# Substitutions at the interface between a minibinder and a VapC family toxin

The binder covers a largely hydrophobic surface of its target, a type II toxin-antitoxin system VapC family toxin from Spirosoma. Helices and adjoining loops present aromatic and aliphatic side chains there, interspersed with charged groups. All structures and effects on binding described here come from computation rather than experiment.

Target sequence: MDYILDTQVFIWHAIGDSRLSRRAKQLIESDAVCWISIASIWEMAIKYKLGNLVFAKPFDELIQEQITLYDYKIYPIELRHTFLLSRLEQHHKDPFDRLIIAQSIVDAIPVVSADSAFDLYPVNRIW

Starting minibinder, 65 residues: DKKLREKLLSILENSKDVQEAFQRFFSMLFNGDFDFFEEEDGLSPYDLLEEFLEELIEYGKNEKF

The two are predicted to dock like this:
């Protein structure tokens, strides 16, 4: 079963934050196929450069380690995802999250997220 | 704003597909090639992505990709 993580879930798992639900942790550490949107990678890179995201080791080292250790797949942004964005209600104000929501809807992939605002969209949110 | 729009259109015109357009946009955002400042005329990375999405959607509707 394939799942896509929101950016915060990836971060919480990577740093061992207790705010990550037991269900999300078990899913990431299972044989499930977990995807990270390319939008999440760039969001984290930008936040890290700006000092709004801090890790105990260099960003690129952390990301490469996490992808390898948990066999994450990187989910690309395609034109069909962007076409859906033009039709989505802007219930969620974060455009990075709306890209993930569009990927989840278009490809019918459940999303792992603590954010109940995702429930305003036709997504299968796992938490 | 006209300067921002020209930069965004340049990204789109020089990209063969959506993936390249996003790669160019995010790379420019990461490298600080946009004027974003907290207290001046700058936009946050989130505001810039919002503007990029608006331009990208319009560009795709005109079948430029």
């Amino acid at each position: 079963m394939d799942y896509i993580l929101d950016t915060q879930v990836f971060i919480w798992h990577a740093i061992g934050d207790s705010r990550l639900s037991r269900r999300a942790k078990q899913l990431i550490e299972s044989d499930a196929v977990c995807w990270i949107s390319i939008a999440s990678i760039w969001e984290m890179a930008i936040k890290y450069k700006l000092g709004n995201l801090v890790f105990a080791k260099p960003f690129d080292e952390l990301i490469q380690e996490q992808i390898t250790l948990y066999d994450y797949k990187i989910y690309p942004i395609e034109l069909r995802h962007t076409f859906l964005l033009s039709r989505l209600e802007q219930h969620h104000k974060d455009p990075f999250d709306r890209l993930i929501i569009a990927q989840s809807i278009v490809d019918a992939i459940p999303v792992v997220s603590a954010d109940s605002a995702f429930d305003l969209y036709p997504v299968n949110r796992i938490w | 704003d006209k300067k921002l729009r020209e930069k965004l259109l340049s990204i789109l015109e020089n990209s063969k597909d959506v993936q390249e357009a996003f790669q160019r946009f995010f790379s420019m955002l990461f490298n600080g090639d946009f004027d974003f400042f907290e207290e001046e005329d700058g936009l946050s990375p989130y505001d810039l992505l919002e503007e990029f999405l608006e331009e990208l959607i319009e560009y795709g509707k005109n079948e430029k990709f």

The binder's second helix lays Val18, Phe22, Phe26, Leu29 and Phe30 across a target patch that includes Trp42, Ile46, Ile77 and Phe96. Its fourth helix adds Tyr46, Glu50 and an aliphatic stripe of Leu49, Leu53, Leu56 and Ile57. Each mutant is made from, and compared with, the best design so far, called the baseline.

## 1. Tyr46Asp and Glu50Ile

With aspartate in place of Tyr46 and isoleucine in place of Glu50, predicted affinity moves sharply downward. In the baseline, Tyr46 hydrogen-bonds to target Glu43 and Lys47 and rests against Asp94, Pro95 and Phe96, while Glu50 forms a salt bridge with target Arg98. The mutant cannot be placed reliably, and the loss of the ring cannot be separated from that of the bridge.

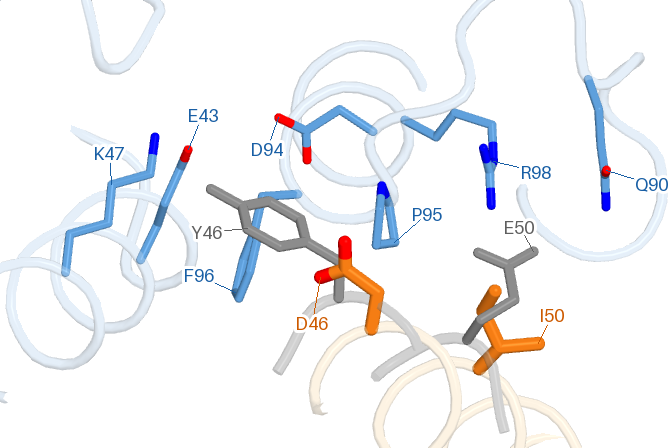
Tyr46Asp and Glu50Ile near target Glu43, Lys47, Phe96 and Arg98, with old side chains gray, new ones orange and target residues blue. Here and below, any dashes link polar atoms that lie close in one sampled model; only those that persist from model to model count as bonds in the text.

## 2. Glu50Asp

As modelled, aspartate in place of Glu50 is essentially a non-event for binding. The shorter acid keeps the salt bridge to target Arg98 and adds contact with Pro95, so either carboxylate appears to serve. The baseline retains glutamate.

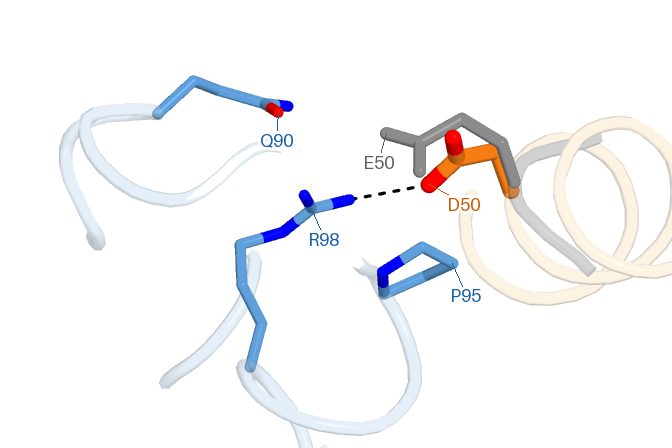
Glu50Asp beside target Gln90, Pro95 and Arg98.

## 3. Phe30Leu

The prediction is that leucine in place of Phe30 leaves binding about unchanged. Leucine gives up target Trp42 but still covers Ala45, Ile46 and Lys49, and the backbone hydrogen bond to Lys49 persists. An aromatic ring seems dispensable here, though the baseline keeps it.

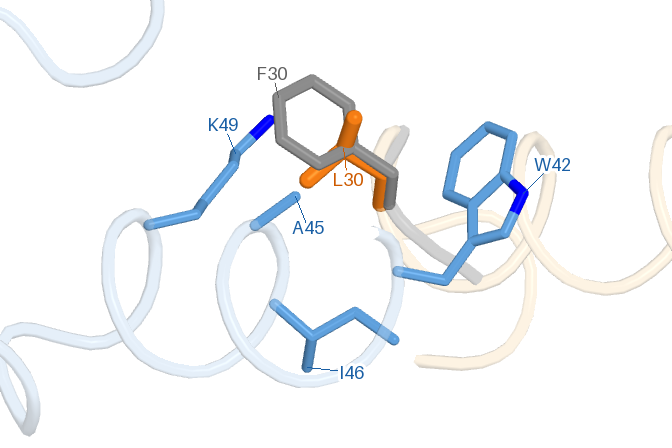
Phe30Leu with target Trp42, Ala45, Ile46 and Lys49.

## 4. Phe36Val and Tyr46Phe

Valine in place of Phe36 and phenylalanine in place of Tyr46 leave predicted affinity lower. No dependable binding geometry emerges. Phenylalanine lacks the hydroxyl suited to hydrogen bonding with target Glu43 and Lys47, while Phe36, which has no stable target contact, may support the binder's fold. Either loss could be responsible.

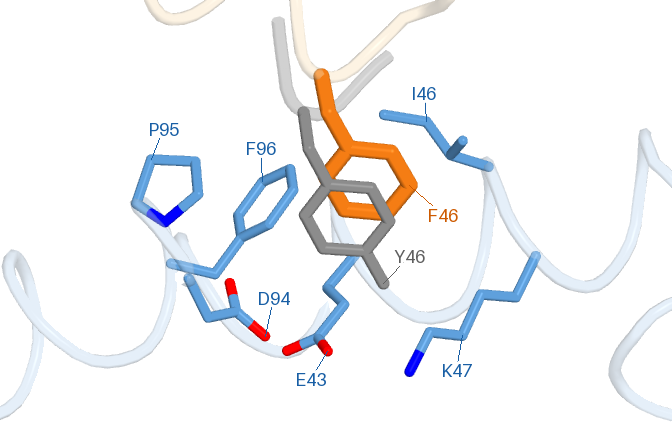
Tyr46Phe among target Glu43, Lys47, Pro95 and Phe96.

## 5. Glu50Asp and Gly60Ala

With aspartate in place of Glu50 and alanine in place of Gly60, computed affinity moves upward. Asp50 again meets target Pro95 and Arg98, and the new methyl group of Ala60 settles against target Phe83, which glycine only grazes. Because aspartate alone is neutral, alanine probably supplies the gain, through this packing or its greater preference for a helix. Both substitutions enter the baseline.

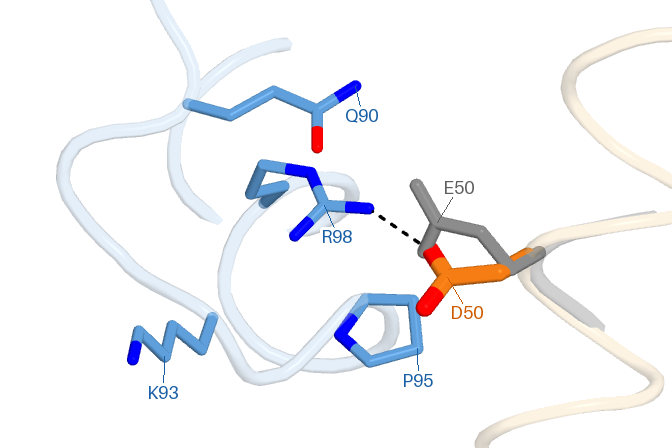
Glu50Asp near target Lys93, Pro95 and Arg98.

## 6. Phe30Leu

On the new baseline, leucine in place of Phe30 is again predicted to matter little for binding. This time it reproduces all of the phenylalanine's contacts, including that with target Trp42, which suggests that a branched aliphatic group fits this patch about equally well. Phe30 stays.

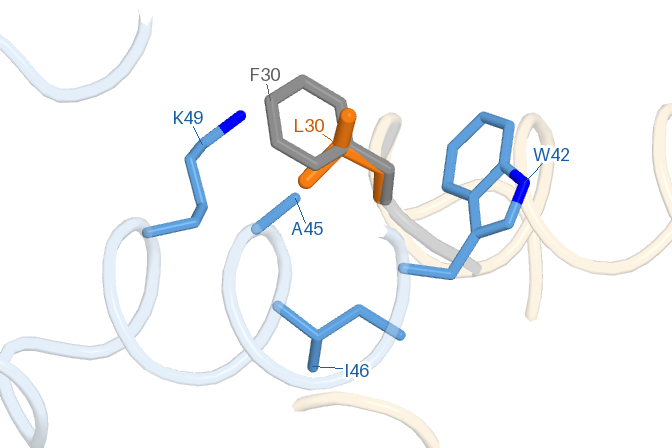
Phe30Leu facing target Trp42, Ala45, Ile46 and Lys49.

## 7. Phe22Ala and Phe26Tyr

Alanine in place of Phe22 and tyrosine in place of Phe26 are expected to weaken binding greatly. In the baseline, Phe22 lies against target Ile77 and Leu99, and Phe26 against target Trp42 and Phe96; the mutant's position is uncertain. Alanine may leave a cavity and tyrosine may bury a hydroxyl in nonpolar surroundings, but their shares are unresolved.

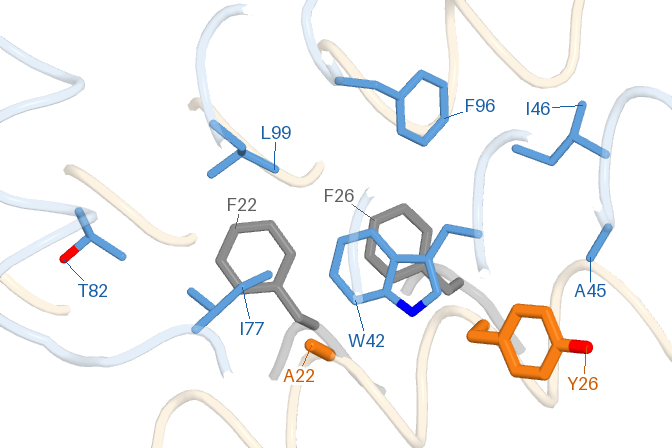
Phe22Ala and Phe26Tyr with target Trp42, Ile77, Phe96 and Leu99.

## 8. Gln23Glu and Ser44Thr

Glutamate in place of Gln23 and threonine in place of Ser44 leave modelled affinity much lower. Neither original residue holds a steady target contact, nor does the new threonine in its loop. Glu23 brushes target Trp42, and binder Phe26 gains contact with target Ile46. These small shifts do not explain so large a loss.

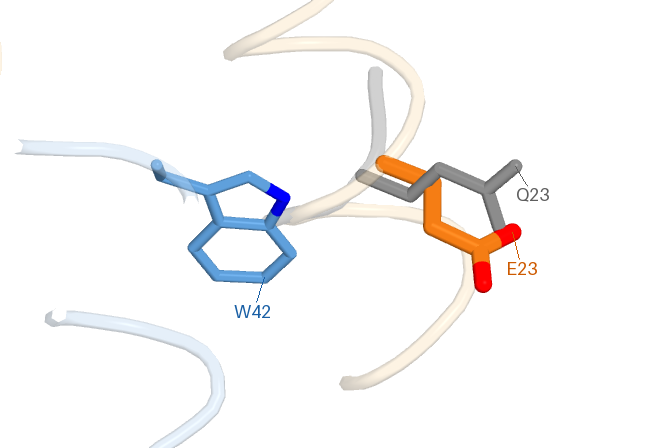
Gln23Glu near target Trp42.

## 9. Leu49Met and Phe65Leu

With methionine in place of Leu49 and leucine in place of Phe65, predicted affinity moves downward. Met49 keeps the contacts with target Pro95 and Phe96, and the binder's terminal residue still only skims target Leu79. Elsewhere, binder Phe30 loses target Ile46, hinting at a change in seating that cannot be assigned to either substitution.

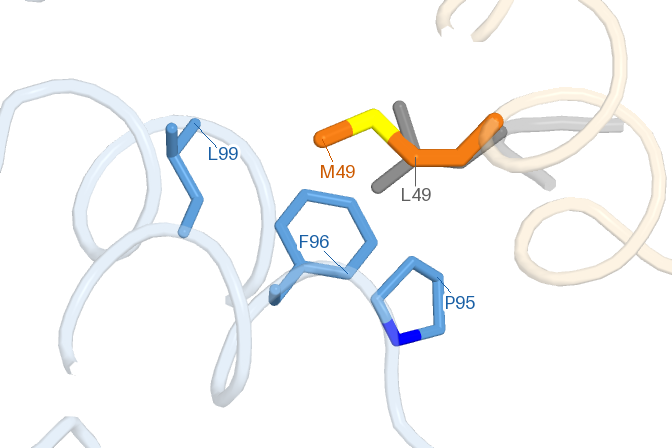
Leu49Met beside target Pro95, Phe96 and Leu99.

## 10. Phe22Leu

By calculation, leucine in place of Phe22 is a major loss for binding. The ring that meets target Ile77 and Leu99 is gone, and the binder no longer docks convincingly. Since this substitution stands alone, hydrophobicity is apparently insufficient here: the site probably needs the size or flat shape of phenylalanine.

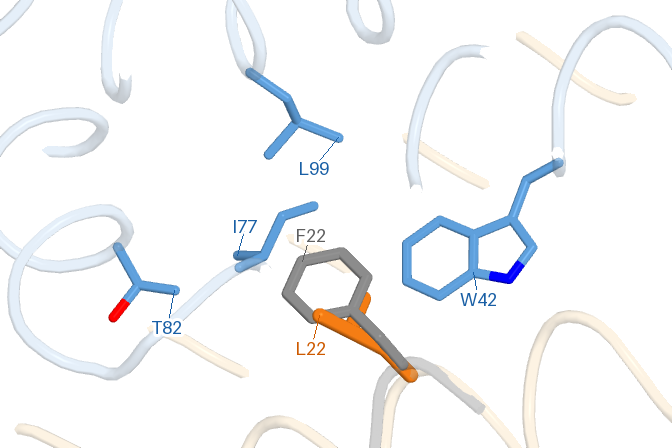
Phe22Leu among target Trp42, Ile77, Thr82 and Leu99.

## 11. Gln23Glu

The expectation is that glutamate in place of Gln23, now alone, weakens binding. Glu23 makes marginal contact with target Trp42, and binder Phe30 slips off target Ile46. A charge at the rim of a nonpolar patch may be unfavorable. The milder loss than in mutant 8 suggests that Thr44 adds a cost there.

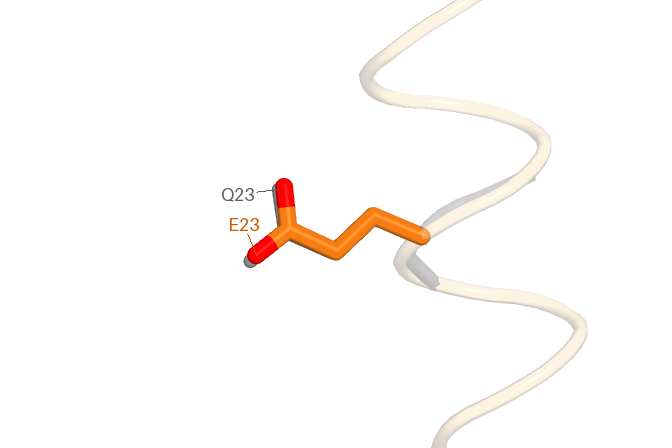
Gln23Glu, with no target residue close enough to be drawn.

## 12. Phe30His

Histidine in place of Phe30 leaves computed affinity far lower. The backbone hydrogen bond to target Lys49 survives, but this position's packing against Trp42, Ala45, Ile46 and Lys49 disappears. New contacts of binder Phe22 with target Trp42 and binder Phe26 with target Ile46 do not compensate. The polar imidazole seems poorly matched to this nonpolar surface.

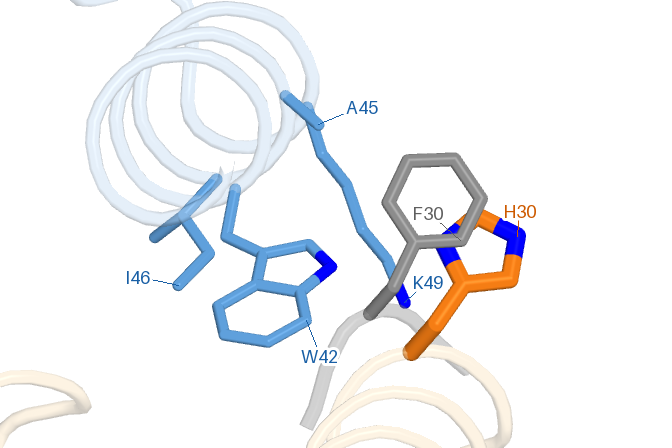
Phe30His with target Trp42, Ala45, Ile46 and Lys49.

## 13. Tyr46Met and Lys61Ala

With methionine in place of Tyr46 and alanine in place of Lys61, modelled affinity falls steeply. No trustworthy arrangement of the complex results. Methionine offers neither a ring for target Pro95 and Phe96 nor a hydroxyl for Glu43 and Lys47. Binder Lys61 only grazes target Phe83, but its contribution is not isolated.

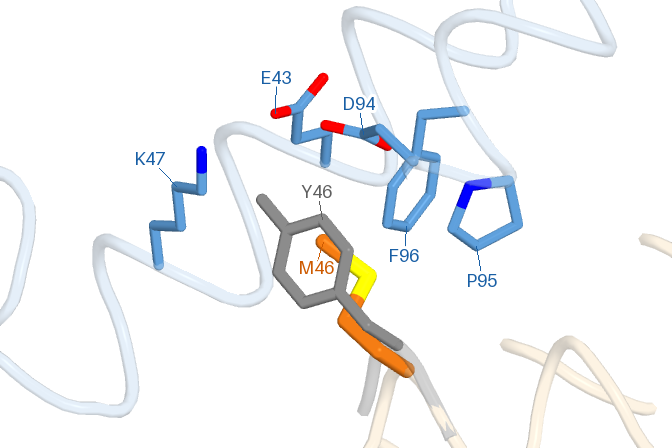
Tyr46Met near target Glu43, Lys47, Pro95 and Phe96.

## 14. Phe30Asp and Asp50Met

Aspartate in place of Phe30 and methionine in place of Asp50 amount to a heavy predicted loss for binding. The first brings a charge to the patch around target Ile46, and the second removes the acidic partner of target Arg98. Both are plausible costs, although the mutant's placement is too uncertain to show its contacts.

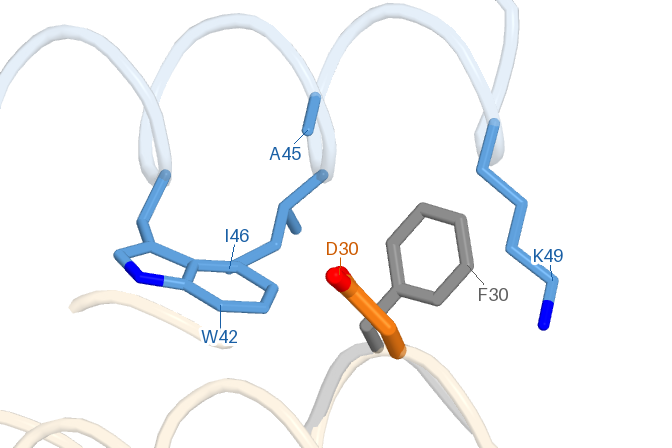
Phe30Asp, laid onto the earlier design's pose, with target Trp42, Ala45, Ile46 and Lys49.

## 15. Phe30Glu and Tyr46Ser

Glutamate in place of Phe30 and serine in place of Tyr46 are predicted to weaken binding. Glu30 retains only target Trp42 and the backbone hydrogen bond to Lys49. Ser46 keeps only target Pro95, losing the tyrosine's hydrogen bonds. The thinner interface fits a loss, but does not explain why it is milder than with His30 alone.

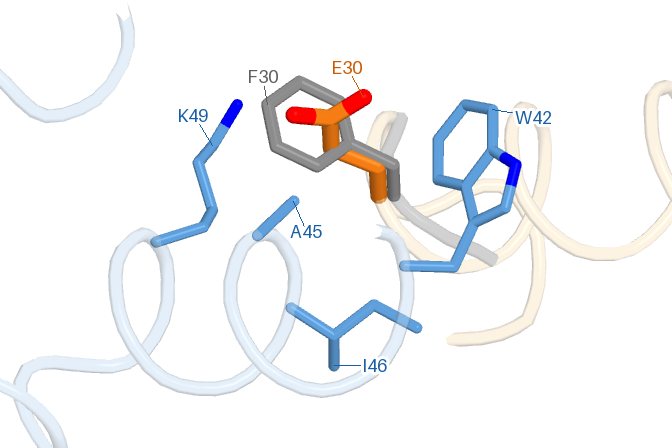
Phe30Glu beside target Trp42, Ala45, Ile46 and Lys49.

## 16. Val18Phe and Phe30Met

Phenylalanine in place of Val18 and methionine in place of Phe30 leave expected affinity much lower. Phe18 reaches target Ile77 and Glu78 as well as Leu79, but Met30 misses target Trp42, and binder Phe26 loses target Phe96. Binder Phe22 also picks up target Trp42. The second helix may sit less favorably, with either substitution a possible cause.

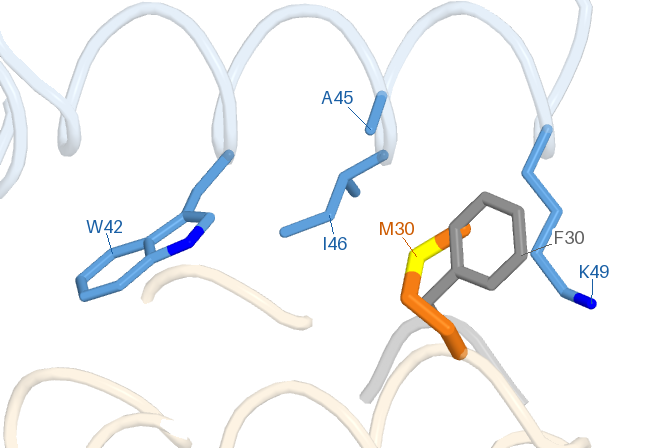
Phe30Met near target Trp42, Ala45, Ile46 and Lys49.

## 17. Leu29Lys and Phe30Met

With lysine in place of Leu29 and methionine in place of Phe30, computed affinity drops sharply. Both positions let go of target Ile46, and Met30 also loses target Trp42, which binder Phe22 now touches. Poorer coverage of Ile46 is a plausible cost, but methionine is not tested alone, so the two effects remain entangled.

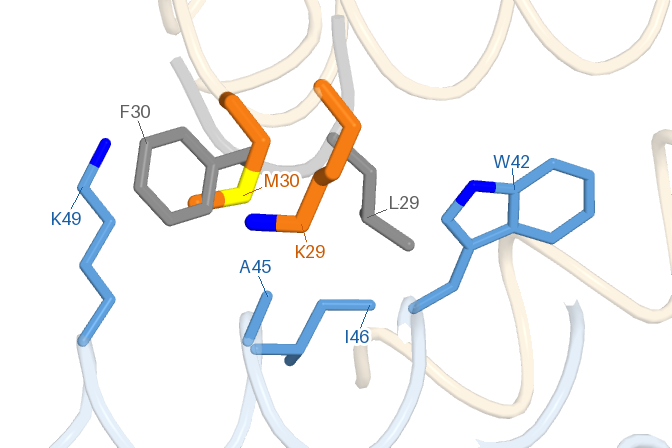
Leu29Lys and Phe30Met with target Trp42, Ala45, Ile46 and Lys49.

## 18. Glu38Met

As modelled, methionine in place of Glu38 is a large gain for binding. The glutamate, in the binder's third helix, has no persistent target contact, whereas methionine lightly touches target Leu50. Exchanging a charge for a nonpolar chain beside a leucine may help, though so faint a contact does not account for the size of the gain. Met38 joins the baseline.

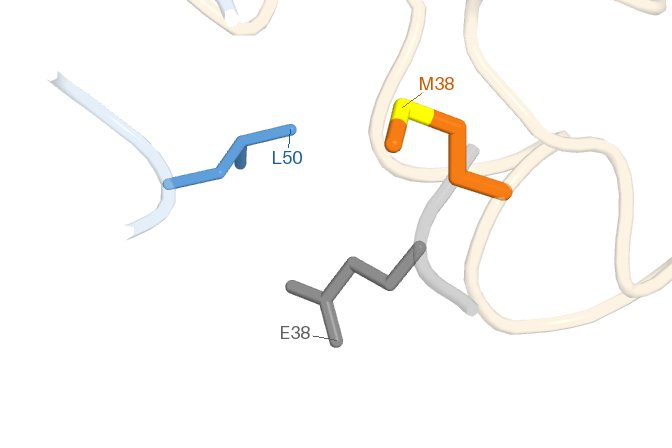
Glu38Met beside target Leu50.

## 19. Phe26Ile and Phe65Leu

The prediction is that isoleucine in place of Phe26 and leucine in place of Phe65 weaken binding severely. The mutant has no well-defined position on the target. A smaller, β-branched side chain may fail to span target Trp42 and Phe96 as Phe26 does. Binder Phe65 scarcely reaches target Leu79, but its replacement also appears in mutant 9 and may contribute.

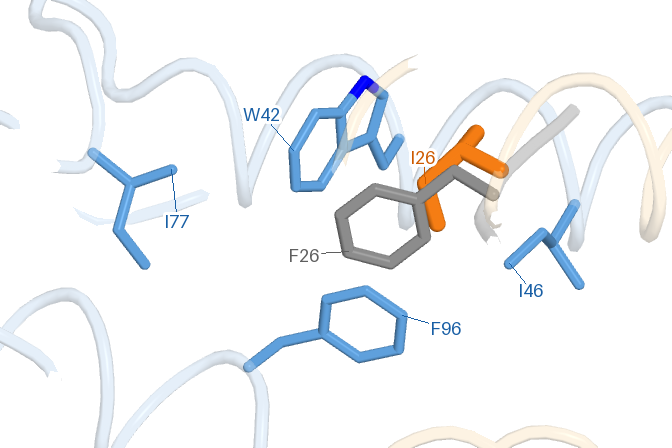
Phe26Ile among target Trp42, Ile46, Ile77 and Phe96.

## The resulting design

Mutant 18 is the best design overall, carrying methionine in place of Glu38, aspartate in place of Glu50 and alanine in place of Gly60. Its interface is modelled with confidence, and its predicted binding is far stronger than that of the starting design.

Final sequence: DKKLREKLLSILENSKDVQEAFQRFFSMLFNGDFDFFMEEDGLSPYDLLDEFLEELIEYAKNEKF

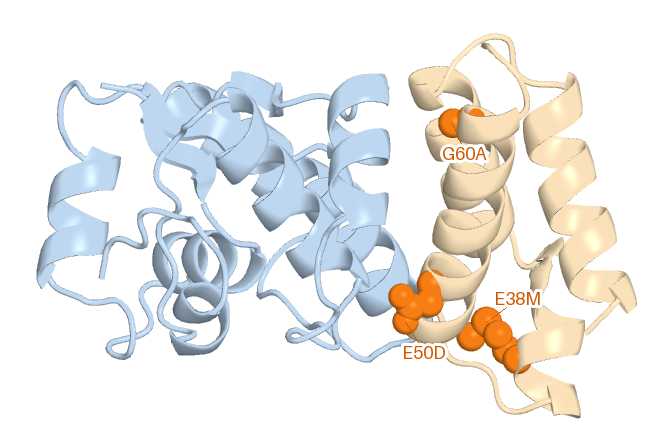
The final complex, with the target pale blue, the binder pale orange and side chains that differ from the start as orange spheres.

## What the target wants from a binder

The predictions favor an aromatic core: binder Phe22 on target Ile77 and Leu99, Phe26 on target Trp42 and Phe96, and Tyr46 on target Pro95 and Phe96 with a hydrogen bond to Glu43. The evidence is cleanest for Phe22, since the other two change only alongside further substitutions. Binder position 30 accepts phenylalanine or leucine, and position 50 accepts either acid opposite target Arg98.

Around this core, the favored design keeps binder Leu29 and Pro45 on target Ile46, and aliphatic side chains at binder positions 49, 53, 56 and 57. The predicted gains arise at the edges, from methionine at position 38 near target Leu50 and probably from alanine at position 60 against target Phe83.

The predictions argue against shrinking binder Phe22, placing histidine at position 30 or introducing glutamate at position 23. Less directly, the paired substitutions discourage charges at positions 29 and 30 and replacement of Phe26 or Tyr46.